# Changing a minibinder against a GIY-YIG nuclease family protein

The surface this binder covered, on a GIY-YIG nuclease family protein from the Patescibacteria group, ran from a few strands and loops across a helix bearing both aromatic and charged side chains. The 70-residue minibinder met it with an N-terminal loop and two helices. Every structure and outcome here is a model prediction, and experiments might tell a different story.

Target sequence: MYFVYLLQSEKDHQYYIGQTQDLSIRLEQHNAGTVRSTRHRTPFRLVGHETHPTRAEARWREYTLKRSAHQRKKFIEKLTHIPG

Starting binder: QLEFLEFDSEYDLFMFSFIEEVQKRANLTKEQLMRIIEAVDDYFDENPGPSEEEVEAFFDELREEILKNQ

Predicted complex (target, then binder):
């Protein structure tokens, strides 16, 4: 199973979207500062995730969420239970 | 454009930048784009630690293949 996940920075309260096969390992990687793009925003909490059967489907979903503010807003609303 | 989007790895940035480029130049279906994503993922799985020249050659060849069928 492949996961598209939503993190929230406890430092700036903004979100981060990524893809992984292991949510626990990936969250640990972010919070250890080993992910260059997010190390200045640590620590993060895991807000939620979606599951996908293939890597390509998870990658496509990640891409669309990073490119579409509309789909990103809906994804965040779903996982936080906060209507936009 | 893509420098404002955060990515987990340099390879993710290369892949999504390539997808942006080919979508502007070709009329690709979602299924064709997913196959391209698979091809890029397979390349990096099979070629850990490639040189910049090897990566450039891979994307150049893939680009030619995609565009010649348009």
């Amino acid at each position: 199973m492949y996961f598209v996940y939503l993190l929230q920075s406890e430092k700036d309260h903004q979100y981060y979207i990524g893809q992984t096969q292991d949510l626990s390992i990936r969250l640990e990687q972010h919070n250890a500062g080993t992910v260059r793009s997010t190390r200045h925003r640590t620590p993060f909490r895991l807000v939620g995730h979606e599951t996908h059967p293939t890597r390509a489907e998870a990658r496509w979903r990640e891409y669309t969420l990073k490119r579409s503010a509309h789909q990103r807003k809906k994804f965040i609303e779903k996982l936080t239970h906060i209507p936009g | 454009q893509l420098e404002f989007l955060e990515f987990d790895s340099e390879y993710d940035l290369f892949m999504f930048s390539f997808i942006e480029e080919v979508q502007k130049r070709a009329n690709l279906t979602k299924e064709q784009l997913m196959r391209i994503i698979e091809a890029v993922d397979d390349y990096f799985d099979e070629n850990p630690g490639p040189s910049e020249e090897e990566v450039e050659a891979f994307f150049d060849e893939l680009r030619e293949e995609i565009l010649k069928n348009q």

A script chose the changes, all in the binder. Each mutant was built from and compared with the incumbent, the best design so far.

Mutant 1. The change was I19W, and the resulting binder was predicted to be looser than the incumbent. In the first helix, I19 had rested against target Y63. The mutant could not be placed reliably on the target, so crowding by the larger tryptophan is only a guess.

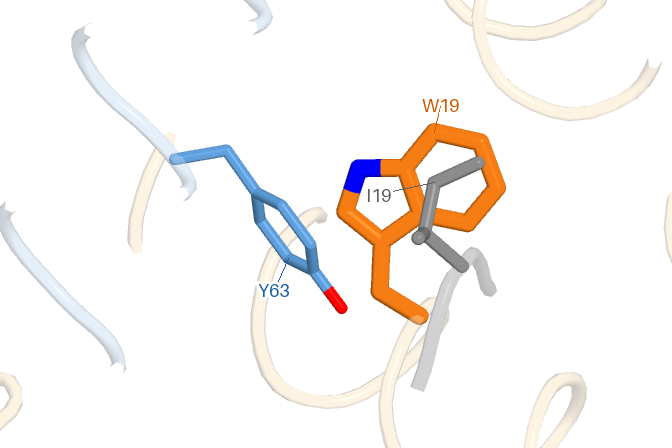
I19W beside target Y63, with the old side chain in gray, the new one in orange and target residues in blue. The close-ups each come from a single predicted structure, whose polar contacts are dashed; the discussion ignores those that don't recur across predictions.

Mutant 2. Under D12Q and M34E, predicted binding was worse. D12 had formed a salt bridge with target R59, while M34, in the second helix, had lain against target A56, E57 and W60. No dependable complex emerged. Losing the bridge or bringing an acid near target E57 could each have hurt.

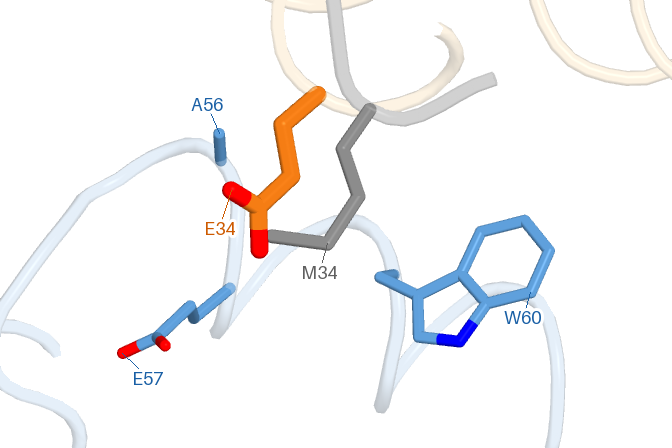
M34E with target A56, E57 and W60.

Mutant 3. Once F16R was in the sequence, expected affinity was far lower. The first-helix phenylalanine had nestled against target E62 and Y63. The mutant's placement was uncertain, but a flexible, charged arginine was probably a poor substitute for that flat, nonpolar ring.

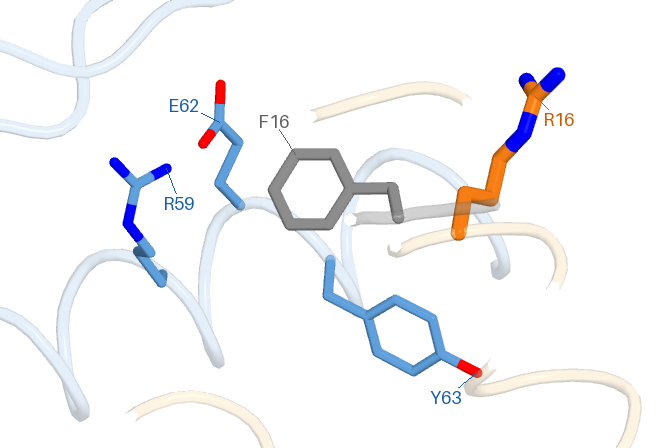
F16R with target R59, E62 and Y63.

Mutant 4. Introducing D12S and E20I decreased predicted affinity. Both removed first-helix acids: D12 had paired with target R59, and E20 had paired with target R67 and hydrogen-bonded to Y63. Neither replacement could form a salt bridge, a plausible cost, though no trustworthy structure was available to show it.

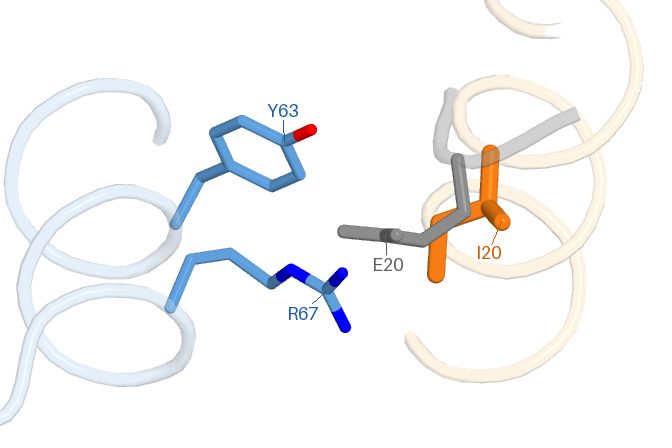
E20I with target Y63 and R67.

Mutant 5. Under D8N and I37T, computed affinity went down sharply. In the loop, D8 had hydrogen-bonded to target Y16 and formed a salt bridge with R26. In the second helix, I37 had sat against target A56, R59 and W60. The mutant, which had no convincing docked position, gave up both a charge and some nonpolar bulk, and either might explain the drop.

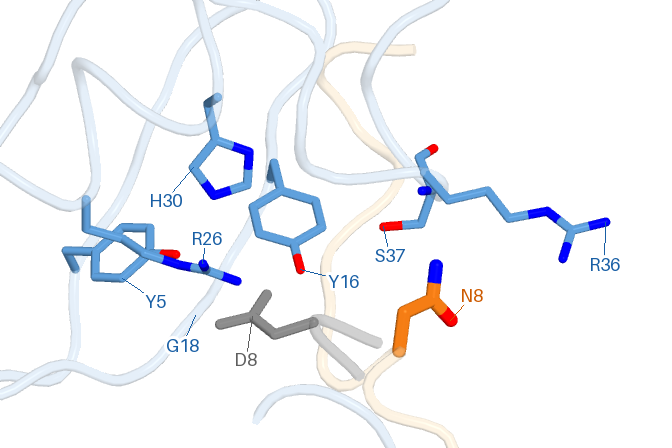
D8N, with the mutant laid onto the earlier design's pose, near target Y5, Y16, R26 and H30.

Mutant 6. In the modelling, L33M appeared to boost binding. Leucine and methionine both touched target W60 from the second helix, so the contacts did not explain the gain. Perhaps the more flexible methionine fitted the ring better. L33M was carried forward.

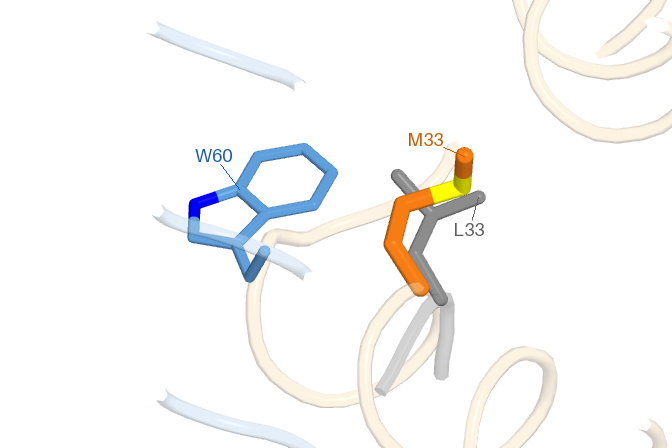
L33M beside target W60.

Mutant 7. With D8Q and E20I, the binder was predicted to hold the target more loosely than the incumbent did. D8 had engaged target Y5, Y16 and R26, whereas Q8 only grazed target K66. I20 lay against target Y63 and R67 without the glutamate's hydrogen bond or salt bridge. Polar anchors seemed to have gone at both sites.

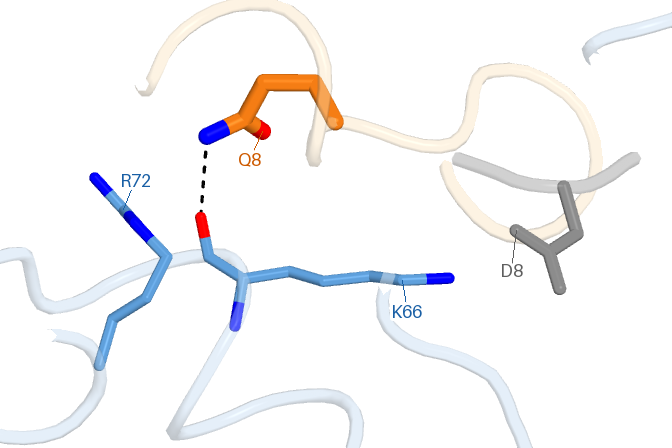
D8Q, with the old binder laid onto the new pose, near target K66 and R72.

Mutant 8. Under F7Y and E38D, modelled binding was better. In the loop, Y7 kept the phenylalanine's backbone hydrogen bond to target S37 and its contact with K66. Second-helix residue 38 only brushed target A56 before and after, and binder K30 lost touch with target W60. These contacts offered no clear reason for the gain, but both changes joined the incumbent.

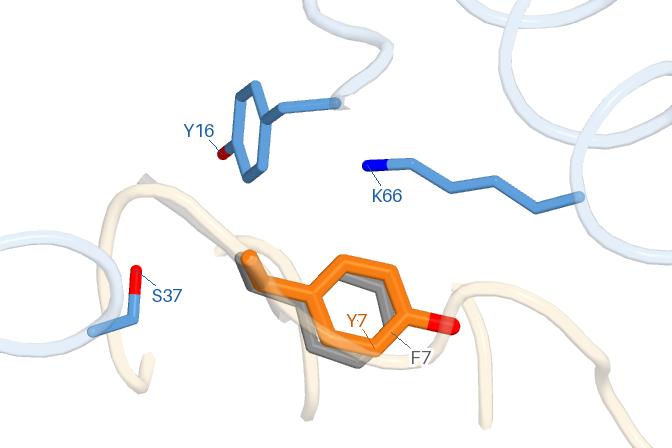
F7Y with target Y16, S37 and K66.

Mutant 9. With Y7M in place, expected affinity was lower. Methionine merely skimmed target Y16, S37 and K66, and the backbone hydrogen bond to S37 disappeared. An aromatic ring, whether phenylalanine or tyrosine, probably helped seat the loop.

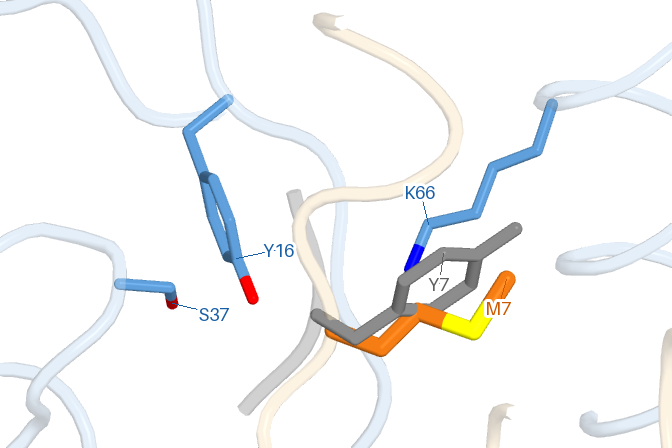
Y7M with target Y16, S37 and K66.

Mutant 10. Introducing E20V and D45M greatly decreased predicted affinity. V20 touched target Y63 and R67 but lost the salt bridge to R67, and second-helix M45 hardly reached target R55, the aspartate's former partner. Binder D38 and D42 picked up bridges to that arginine, apparently without making up the loss.

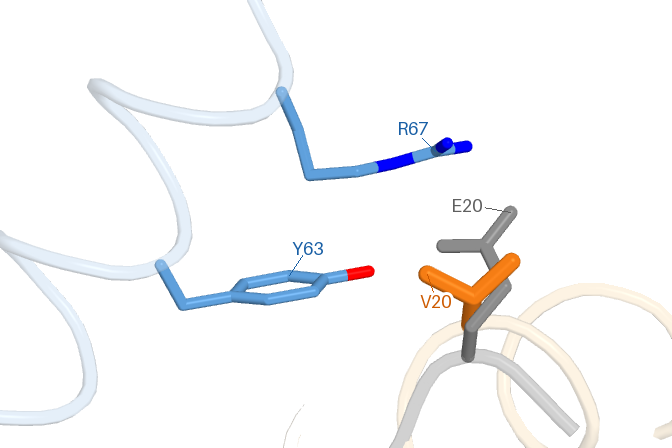
E20V with target Y63 and R67.

Mutant 11. Under F4W and E6R, both in the loop, computed affinity went down. F4 had touched target Y15 and R72, while W4 found no lasting partner. E6 had made a salt bridge with target R41 and a backbone hydrogen bond to K66, and R6 kept neither. Charge reversal near an arginine was a likely problem, though F4W may have contributed.

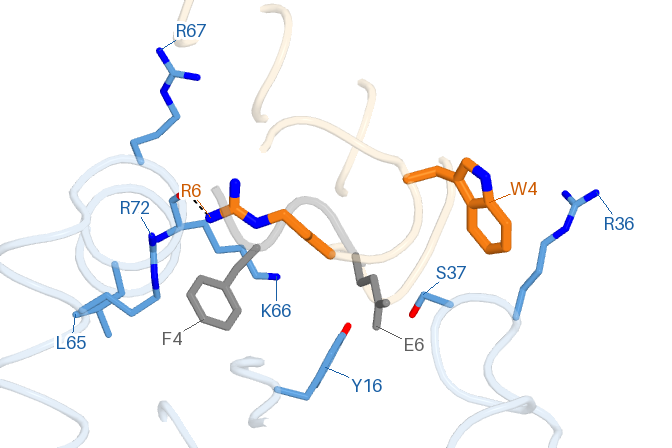
E6R and F4W with target Y16, S37, K66 and R72.

Mutant 12. D8S and M33L together appeared to compromise predicted binding severely. S8 hydrogen-bonded to target E62 in place of the aspartate's links to Y16 and R26. L33 still touched target W60, but undid an earlier gain, so both changes may have cost something.

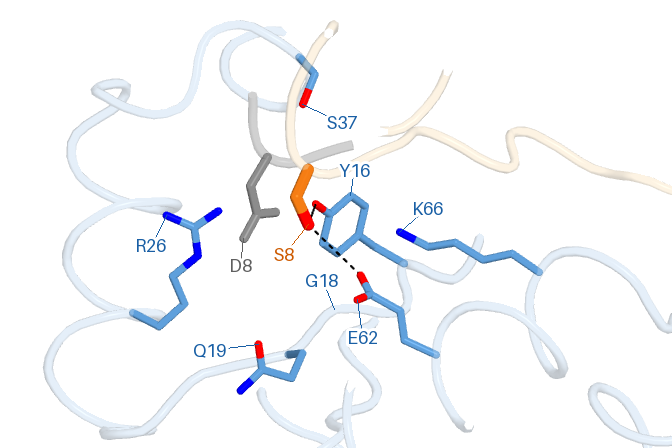
D8S with target Y16, R26 and E62.

Mutant 13. The changes were D8E and E20D, and the result was a tighter predicted binder than the incumbent. The longer E8 retained the salt bridge to target R26 and the backbone bond to Y16, while its side-chain hydrogen bonding moved to target Y5 and H30. The shorter D20 kept the bridge to target R67 and hydrogen-bonded to Y63. Adjusting reach while preserving charge may have improved the fit at either site. Both changes were kept.

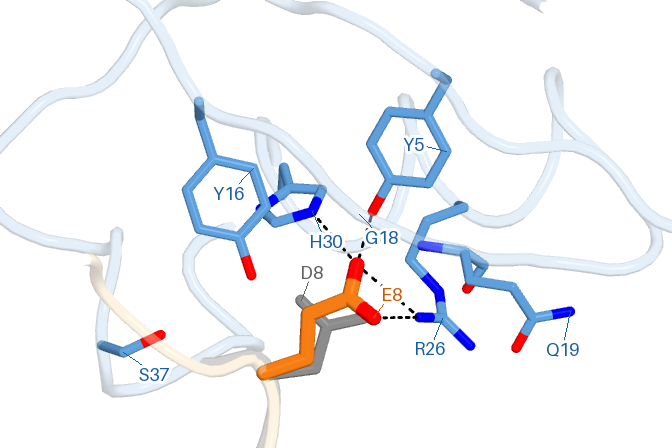
D8E with target Y5, Y16, R26 and H30.

Mutant 14. Under E10D and Q23R, modelled binding was essentially unaffected. First-helix residue 10 had no steady partner in either form. R23 preserved the glutamine's hydrogen bond to target Y63 and also reached W60, without evident benefit. The incumbent stayed.

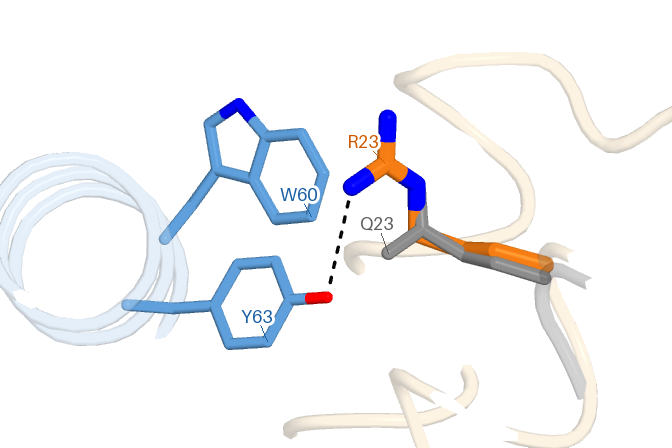
Q23R with target W60 and Y63.

Mutant 15. Once M34I was in the sequence, expected affinity was lower. Isoleucine met the same target residues, A56, E57 and W60, but binder Y7 and F16 lost contact with target K66 as other contacts shifted. The stiffer, branched side chain may have nudged the binder's position.

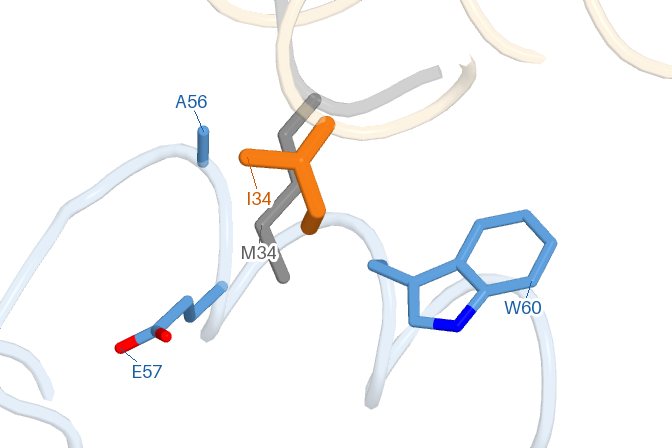
M34I with target A56, E57 and W60.

Mutant 16. Introducing Q23L and I37W decreased predicted affinity by a wide margin. L23 still touched target Y63 but could not hydrogen-bond to it. W37 kept the isoleucine's partners and extended to target Y63, while binder Y7 left target K66. The missing bond, the added bulk or both could have been responsible.

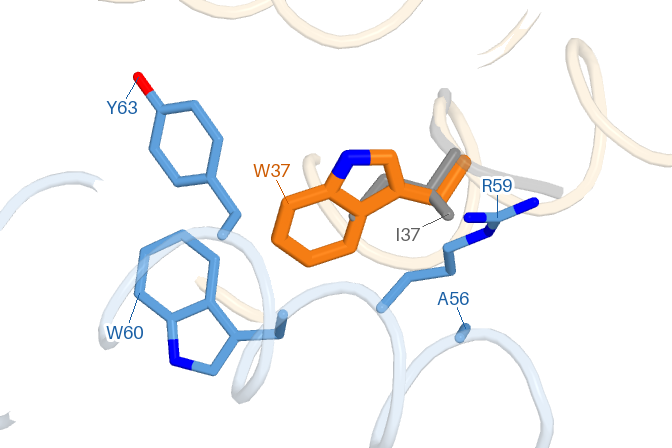
I37W with target A56, R59, W60 and Y63.

Mutant 17. Under Q23R alone, computed affinity held roughly steady. Arginine again kept the hydrogen bond to target Y63 and added contact with W60, while the binder's loop traded some contacts for others. The position seemed to accept either polar side chain, and the incumbent remained.

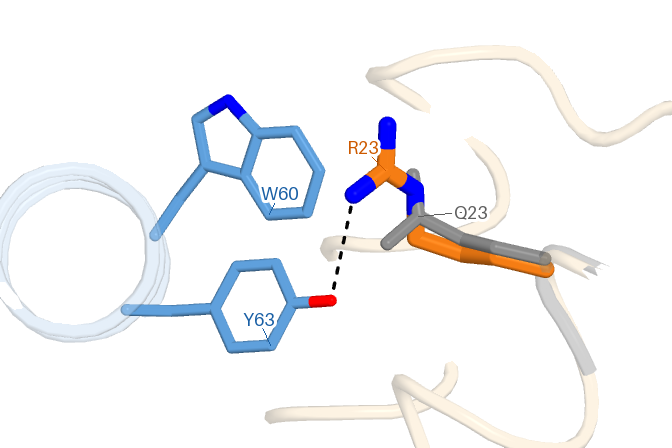
Q23R beside target W60 and Y63.

The best design was mutant 13, carrying F7Y, D8E, E20D, L33M and E38D. It was predicted to bind far better than the starting design, with a confidently modelled interface.

Final binder: QLEFLEYESEYDLFMFSFIDEVQKRANLTKEQMMRIIDAVDDYFDENPGPSEEEVEAFFDELREEILKNQ

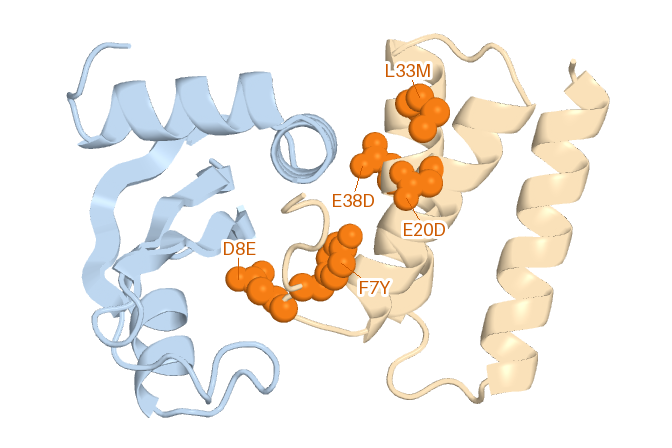
The final complex, with the target in pale blue, the binder in pale orange and side chains that differ from the start as orange spheres.

For this target, the predictions favored acids facing its arginines: binder E6 at R41, E8 at R26, D12 and D41 at R59, D20 at R67, and D41 and D45 at R55. Every mutant that gave up one of these charges fared worse, although each carried a second change.

They also favored nonpolar cover for target W60 and Y63, supplied by binder F16, I19, M33, M34 and I37, with methionine preferred at 33 and 34. The binder's loop did best with an aromatic residue at 7, beside target S37 and K66, and position 23 tolerated glutamine or arginine bonding to target Y63. The changes to avoid, by these predictions, were arginine at 16, tryptophan at 19, methionine at 7 and isoleucine at 34, and, less certainly, an acid at 34 or threonine or tryptophan at 37.